A lone tyrosine stands on a helical face of bacterial acylphosphatase, in a site that also offers small hydrophobic side chains, several arginines and a neighbouring strand. The binder aimed at this site is a nanobody (VHH) of 121 residues, numbered sequentially rather than by an antibody scheme. Every structure and outcome here is computed, and none has been measured.

Target sequence: MKAVKLTISGKVQGVGYRRWFAQYAVALGLKGYVMNLDSDAVEALLLGDDGMVAELVNRAKVGPTHAVVTDVVIVELASEQQTFTDFQIRRE

Starting nanobody: EVQLVESGGGLVQAGGFLRLSCELRGSISDDDIAAWFRQAPGKEREFVAGMILDGTPPEFVKGRFTISRDNAKSTVYLQMSSLKPEDTAIYFCARFSFSEDDDPTTLFSYWGRGTQVTVSS

Computed backbone of the complex, before any changes:
């Protein structure tokens, strides 16, 4: 089990990034959330299998076709302190 | 109405093979996700494999199991190999769908009844 928090910067709002991210998260069996921030960035939290988390983190650096990702800040969290049962797209 | 029908479970000796099938019924979007989960007695349900139904094959693999779909996009498979007694569980197919409204933040889930897989030593 691994938990990470991502802050994703670039042209990442209004380009389908959250829906794209959530589709992959669900397909990889991951829990957590993805949401837009006031700073035009996207924040995500991933909880799940170490390999599946790593896979989505790598894909997040590219994003969907119309996104332009310029930075991904990764913060590792204590997985035992995270209590998610599903993956959600959150609103601001 | 029944949205998902699993089949292909049964009794198999250790080292054996099974292919589970999941028939997806109703209106299916290429944006949907299909996944397999399993639950052994006294344990929590756990993720086994998943894919986005747009036909892009996933590169993630949980060891000895692979997920695929047929050309008609109505059936999803779980190919199980080198089976071990600890793989004994009820296997569930699930479909996940985002809402089609103006704000697609709601994820709906649909689950089959499950199919029993028993691996004897």
């Amino acid at each position: 089990m691994k938990a990470v928090k991502l802050t994703i910067s670039g042209k990442v709002q209004g380009v389908g990034y959250r829906r794209w991210f959530a589709q992959y998260a669900v397909a990889l069996g991951l829990k957590g959330y993805v949401m837009n921030l006031d700073s035009d960035a996207v924040e995500a939290l991933l909880l799940g299998d170490d390999g599946m988390v790593a896979e989505l983190v790598n894909r997040a650096k590219v994003g969907p076709t119309h996104a332009v990702v310029t930075d991904v800040v990764i913060v590792e969290l204590a997985s035992e302190q995270q209590t998610f049962t599903d993956f959600q797209i959150r609103r601001e | 109405e029944v949205q998902l029908v699993e089949s292909g479970g049964g009794l198999v000796q250790a080292g054996g093979f099974l292919r589970l099938s999941c028939e997806l019924r109703g209106s299916i979007s290429d944006d949907d996700i299909a996944a397999w989960f399993r639950q052994a007695p006294g344990k929590e349900r756990e993720f086994v494999a998943g894919m986005i139904l747009d036909g892009t094959p996933p590169e993630f693999v949980k060891g000895r199991f692979t997920i695929s779909r047929d050309n008609a996009k109505s059936t999803v498979y779980l190919q199980m190999s080198s089976l071990k007694p600890e793989d004994t569980a009820i296997y569930f197919c699930a479909r996940f769908s985002f809402s089609e409204d103006d704000d697609p933040t709601t994820l709906f889930s649909y689950w089959g009844r499950g199919t029993q897989v028993t691996v004897s030593s």

In the starting model, the binder's Ile33, Ile52, Phe96 and Phe98 lie along the target helix that carries Ala22, Gln23, Tyr24, Val26 and Ala27. Framework residues Phe47 and Phe60 cover the target's Leu28, while binder Asp31 and Asp103 pair with target Arg19 and Arg91, respectively. Each variant is built on and compared with the reference, the best design so far.

## Variant 1

What happens with G50A+D103E?

Result: The predicted loss is large. In the binder's CDR2, alanine only grazes target Ala27, as glycine did. In CDR3, the longer glutamate gives up the aspartate's salt bridge to target Arg91. The nanobody shifts, and its Ile33 leaves target Val26. Either edit could be responsible.

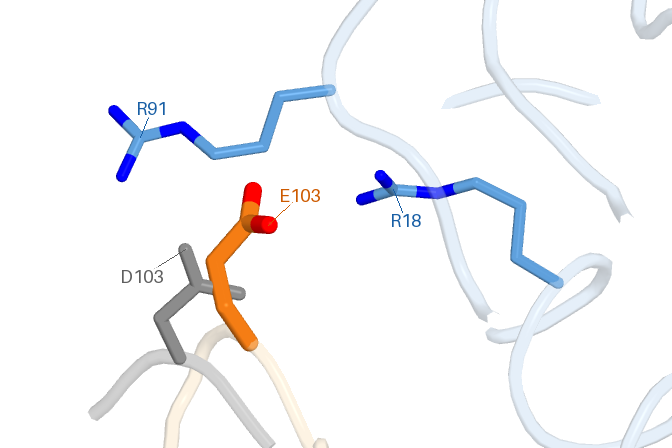
D103E is shown with target Arg18 and Arg91, with the old side chain gray, the new one orange and target residues blue. Only one of the repeated predictions is pictured each time, with dashes for its possible hydrogen bonds; a bond that most other predictions lack is treated as absent in the text.

## Variant 2

How does I33A+F96D fare?

Result: Predicted affinity falls steeply, and the binder has no reliable placement. Its Ile33, in CDR1, covered target Gln23, Val26 and Ala27, and Phe96, in CDR3, also met Val26. Shrinking one and charging the other probably strips this mostly nonpolar patch of its cover.

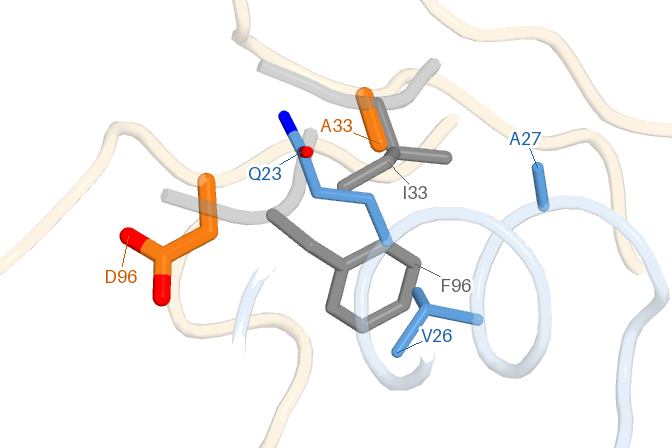
I33A+F96D is laid onto the earlier pose beside target Gln23, Val26 and Ala27.

## Variant 3

What comes of G50N+M51I+L107R?

Result: This is a far poorer predicted binder, with no dependable pose. Binder Gly50 and Met51 only brushed target Ala27, and CDR3's Leu107 brushed target Val26 and Phe87. Crowding at position 50 or a charge beside those hydrophobic residues might explain it, but the edits cannot be separated.

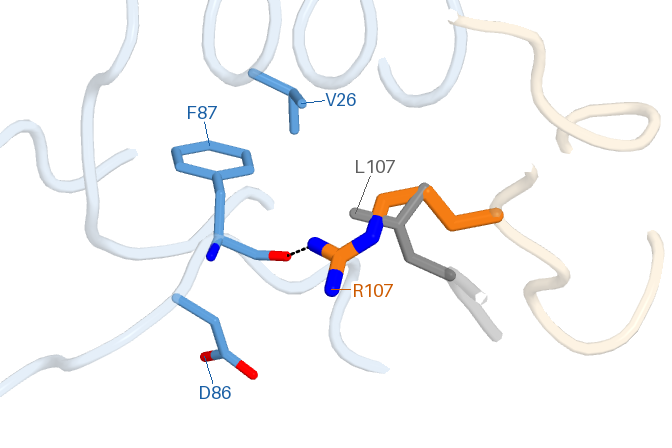
L107R is shown with target Val26, Asp86 and Phe87.

## Variant 4

What is the effect of G50S+F98Y?

Result: The predicted effect is strongly negative. The binder's new serine hydrogen-bonds to the backbone of target Ala27, and its tyrosine to that of Phe87. However, the ring at 98 keeps target Ala22 and Ile89 and adds Val26 while leaving Arg19 and Gln23. New hydrogen bonds may not repay the cost of burying hydroxyls and rearranging the packing.

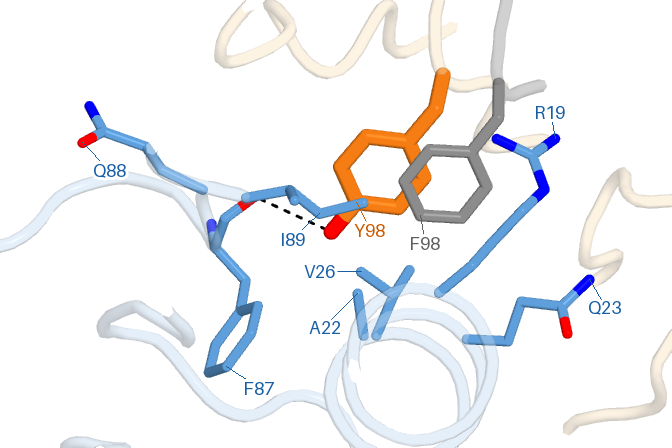
F98Y is shown with target Arg19, Ala22, Gln23, Val26, Phe87 and Ile89.

## Variant 5

Where does G50D+I52V lead?

Result: It is expected to be a much weaker binder, and no convincing complex emerges. Valine shortens the CDR2 side chain that rested against target Gln23 and Tyr24. Aspartate adds bulk and charge near target Ala27, where there is probably nothing to balance that charge.

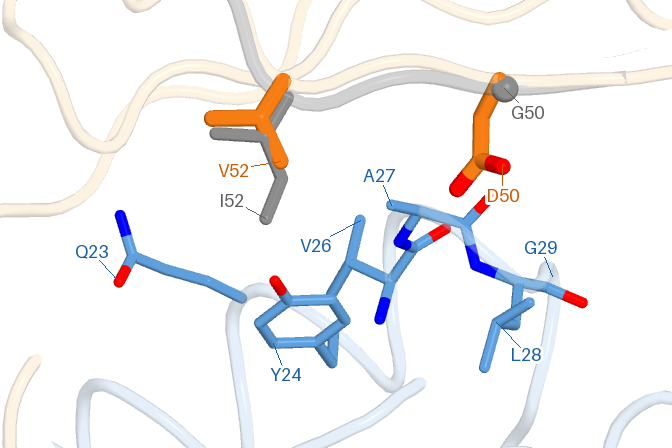
G50D+I52V is laid onto the earlier pose near target Gln23, Tyr24 and Ala27.

## Variant 6

What does F98E+D103W do?

Result: A large predicted loss follows, with the pose left uncertain. Binder Phe98 spanned target Arg19, Ala22, Gln23 and Ile89, a surface that glutamate is poorly equipped to cover. Tryptophan, meanwhile, cannot form the salt bridge that Asp103 made with target Arg91.

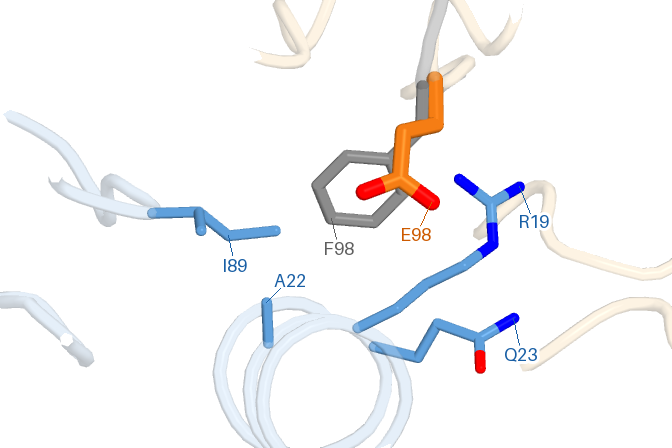
F98E is laid onto the earlier pose among target Arg19, Ala22, Gln23 and Ile89.

## Variant 7

How does I52L+T105V compare?

Result: Predicted affinity rises, and this variant becomes the reference. The binder's Leu52 keeps target Gln23 and Tyr24 and also reaches Ala27. In CDR3, Val105 meets target Ile89 as threonine did, with a methyl in place of the hydroxyl. Both plausibly improve nonpolar packing, though neither is tested alone.

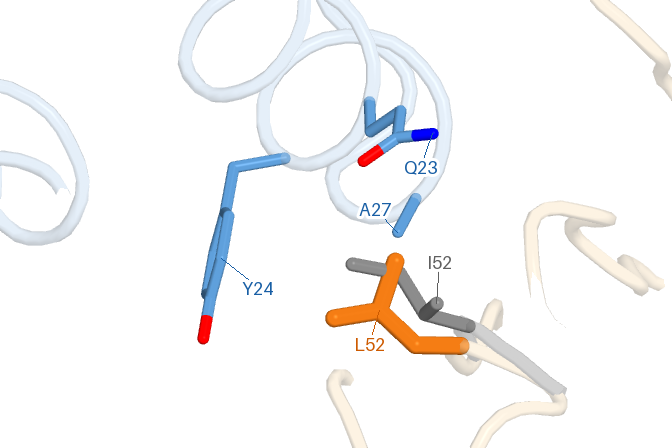
I52L is shown with target Gln23, Tyr24 and Ala27.

## Variant 8

What follows from F96E+F98V?

Result: The predicted effect is sharply negative, and the nanobody finds no trustworthy position. In the reference, both of these CDR3 rings touch target Val26, and Phe98 also covers Ala22, Gln23 and Ile89. An acid and a short branched side chain probably leave much of that surface bare.

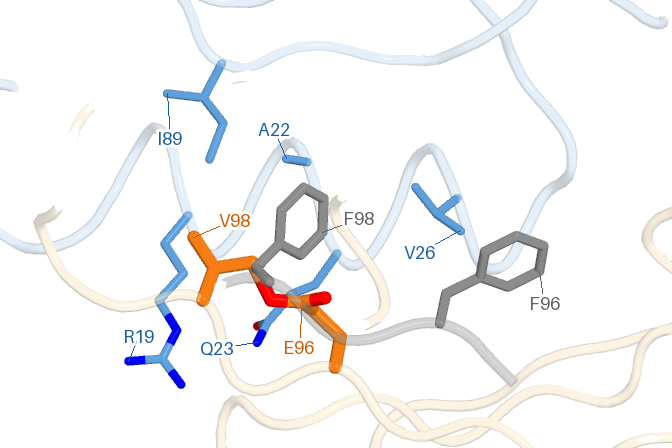
F96E+F98V is shown with target Arg19, Ala22, Gln23, Val26 and Ile89.

## Variant 9

What happens with P57W+F98W+D103Q?

Result: This is a poorer predicted binder. The binder's Trp98 still covers target Ala22, Val26 and Ile89, adds Arg19 and hydrogen-bonds to Gln23. But neutral Gln103 loses the salt bridge to target Arg91, and Trp57 in CDR2 finds no lasting partner where proline skimmed target Tyr24. The lost charge pair is one possible cause.

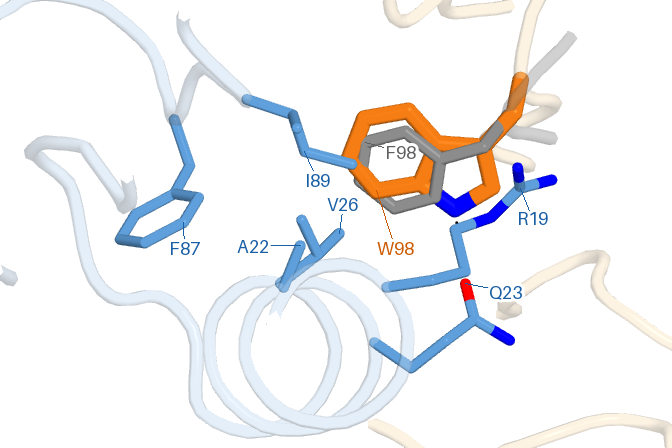
F98W is shown with target Arg19, Ala22, Gln23, Val26, Phe87 and Ile89.

## Variant 10

How does G50L+D101E turn out?

Result: Predicted affinity falls a long way, and no reliable pose remains. Binder Asp101, in CDR3, had only slight contact with target Arg19, and glutamate keeps its charge. Leucine beside target Ala27 is the more drastic edit. Every variant replacing Gly50 has fared badly, which suggests little room there, although each carried other edits.

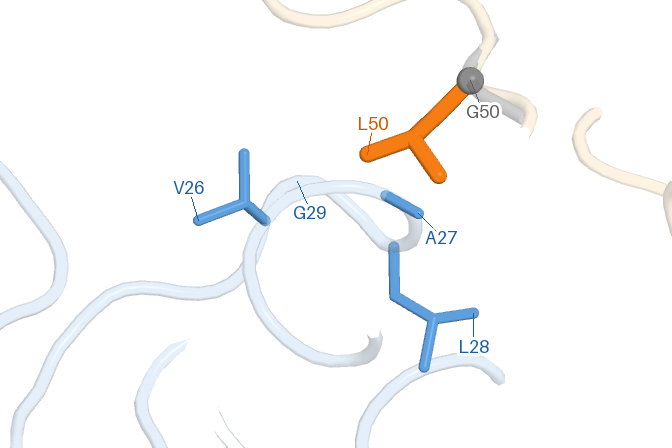
G50L is laid onto the earlier pose beside target Val26, Ala27, Leu28 and Gly29.

## Variant 11

What comes of L52P+F98D+L107I?

Result: It is expected to be a far weaker binder. The binder's Asp98 forms a salt bridge with target Arg19 but abandons the ring's hydrophobic contacts, and Pro52 retains only a trace of contact with target Tyr24. Ile107 moves onto the helix as the pose shifts, while binder Ile33 loses target Val26 and Ala27. A new charge pair seems a poor exchange for that packing.

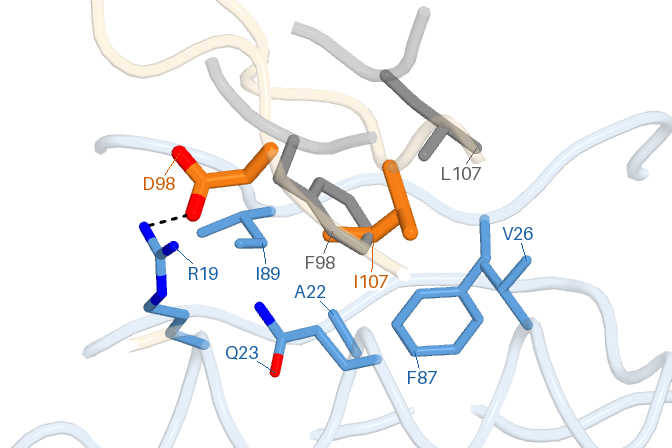
F98D+L107I is shown with target Arg19, Ala22, Gln23, Val26, Phe87 and Ile89.

## Variant 12

What is the effect of F98W+D101E+L107V?

Result: The predicted loss is large. This time the binder's Trp98 holds target Gln23 and Val26 but loses Ala22 and Ile89. Glu101 stays marginal at target Arg19, and the shorter Val107 no longer reaches target Val26. Tryptophan's fit appears to depend on its neighbours, and here it fails to link helix and strand.

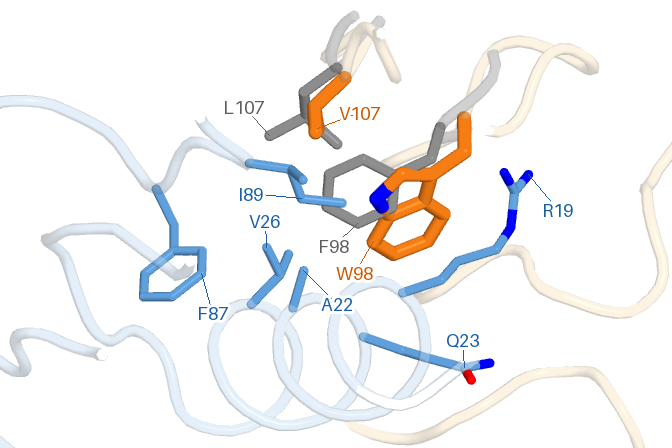
F98W+L107V is shown with target Arg19, Ala22, Gln23, Val26, Phe87 and Ile89.

## Variant 13

Where does I33L+P58Q+D103E lead?

Result: This is a much poorer predicted binder, despite added polar contacts. The binder's Gln58, in CDR2, hydrogen-bonds to target Arg59 where proline rested against it, and Glu103 pairs with both Arg18 and Arg91. Yet Leu33 misses target Val26, which isoleucine reached, and binder Phe98 loses it too. Uncovering that valine may outweigh the additions.

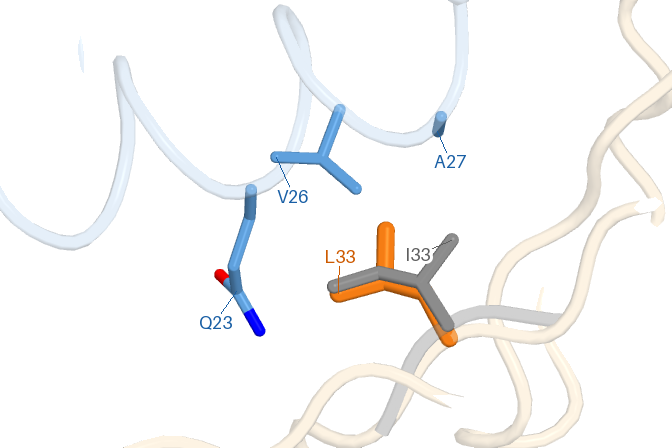
I33L is shown with target Gln23, Val26 and Ala27.

## Variant 14

What does F98N+V105I+L107G do?

Result: Predicted affinity falls heavily, leaving no dependable complex. In the binder's CDR3, small polar asparagine replaces the ring between target Val26 and Ile89, isoleucine enlarges another contact with Ile89, and glycine removes the side chain near target Phe87. The loop probably loses too much hydrophobic surface.

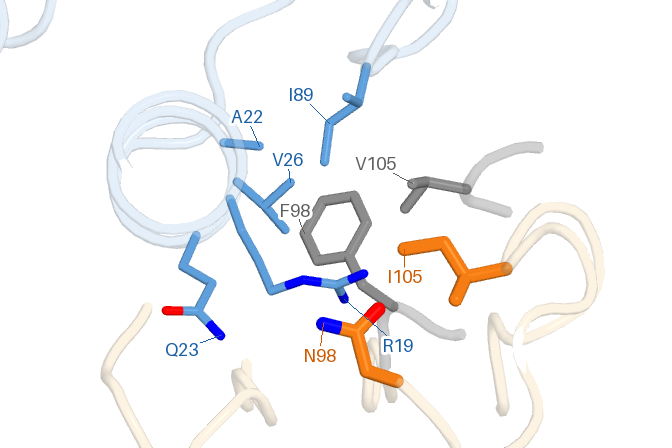
F98N+V105I is laid onto the earlier pose near target Ala22, Val26 and Ile89.

## Variant 15

How does F96Y fare?

Result: It brings a predicted gain and becomes the reference. The binder's tyrosine rests against target Val26 as phenylalanine did, with no evident partner for its hydroxyl. Elsewhere, binder Asp31 and Phe98 regain target Arg19 and Pro104 meets target Ile89, while a few other contacts lapse. The gain belongs to this edit, but its own contact does not explain it.

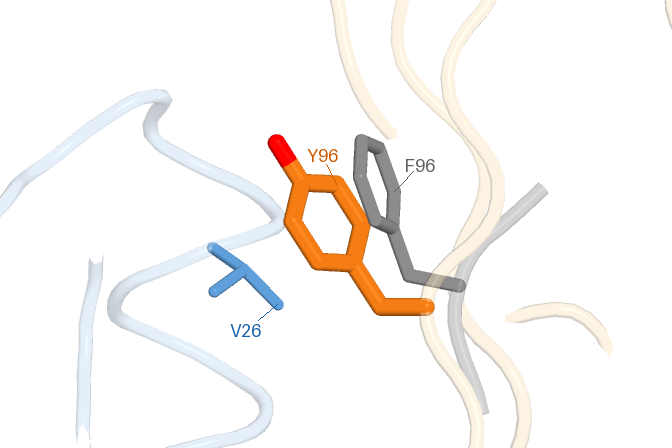
F96Y is shown with target Val26.

## Variant 16

What follows from D54E?

Result: Predicted affinity is essentially unchanged, so the reference stays. Neither acid at this CDR2 position holds a lasting contact with the target. Some contacts shuffle elsewhere, but a side chain of the same charge outside the interface would be expected to matter little.

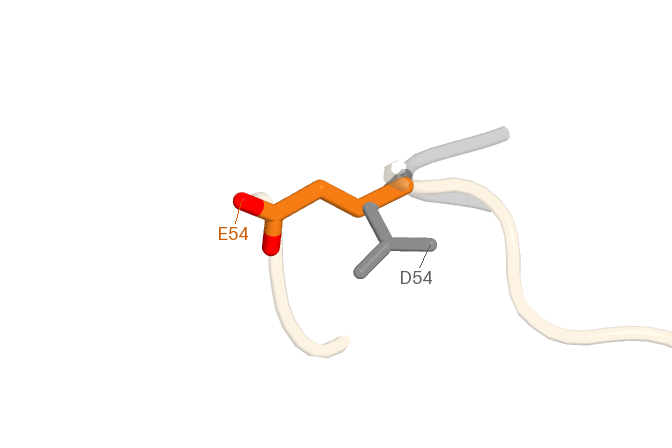
D54E is shown with no target residue close enough to draw.

## Variant 17

What happens with L52F+T56H+V105Q?

Result: The predicted effect is positive, and this variant becomes the reference. Binder Leu52 had been left touching only target Tyr24, whereas phenylalanine spans Gln23, Tyr24 and Ala27. Gln105 lies along target Arg19 and hydrogen-bonds to it, where valine had only grazed Arg19 and Ile89. His56, in CDR2, has no stable partner. The broader ring and the hydrogen bond are plausible contributors, but neither is isolated.

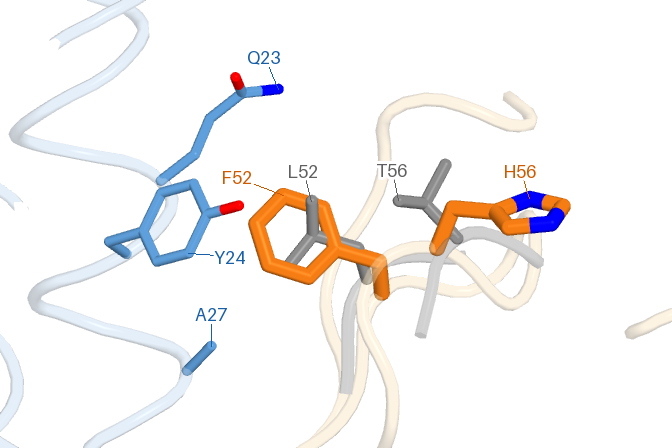
L52F+T56H is shown with target Gln23, Tyr24 and Ala27.

## Variant 18

How does Y96T compare?

Result: The predicted loss is large, and the pose becomes unreliable. Threonine is probably too short to replace the binder's ring against target Val26, and the ring may also support the CDR3 loop. As a lone edit, it shows how much the modelled complex depends on this position.

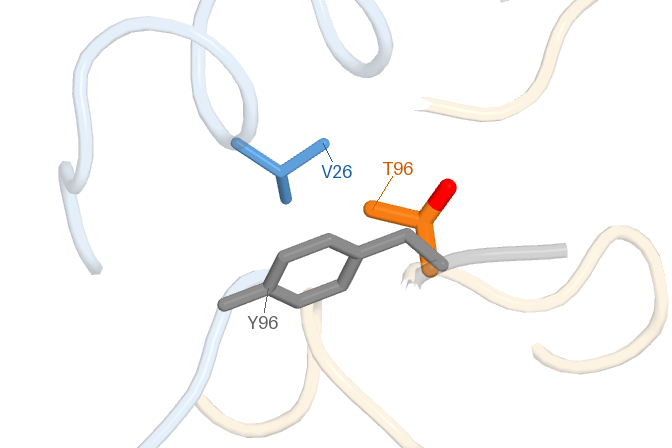
Y96T is laid onto the earlier pose beside target Val26.

## The overall best design

Variant 17 is the best design, carrying I52F+T56H+F96Y+T105Q relative to the start. It is a far better predicted binder than the starting nanobody, and its interface is modelled with confidence.

Final sequence: EVQLVESGGGLVQAGGFLRLSCELRGSISDDDIAAWFRQAPGKEREFVAGMFLDGHPPEFVKGRFTISRDNAKSTVYLQMSSLKPEDTAIYFCARYSFSEDDDPQTLFSYWGRGTQVTVSS

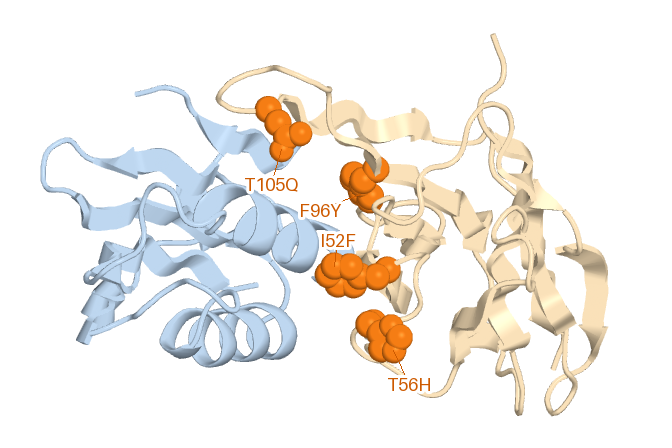
The final complex shows the target in pale blue, the binder in pale orange and the side chains that differ from the start as orange spheres.

## What does this target want from a binder?

The predictions favor close hydrophobic cover of the target helix from Ala22 to Ala27. The clearest evidence is at binder position 96, against target Val26, where tyrosine outperforms phenylalanine and threonine fares far worse. The best design also keeps Ile33 over that patch, has a large hydrophobic residue at 52 beside target Tyr24, and uses Phe98 to link the helix with target Ile89. Framework Phe47 and Phe60 extend the cover over target Leu28, though neither was varied.

Around this core, the models favor polar partners for the target's charges. Binder Asp31 and Gln105 meet Arg19, Asp103 pairs with Arg18 and hydrogen-bonds to the backbone of Arg91, and Lys62 pairs with Asp49.

The predictions argue against small or acidic side chains at binder positions 96 and 98, and against trading packing for extra hydrogen bonds or salt bridges. They also favor leaving Gly50, Phe98, Asp103 and Leu107 as they are, with the caution that these were only ever changed alongside other residues.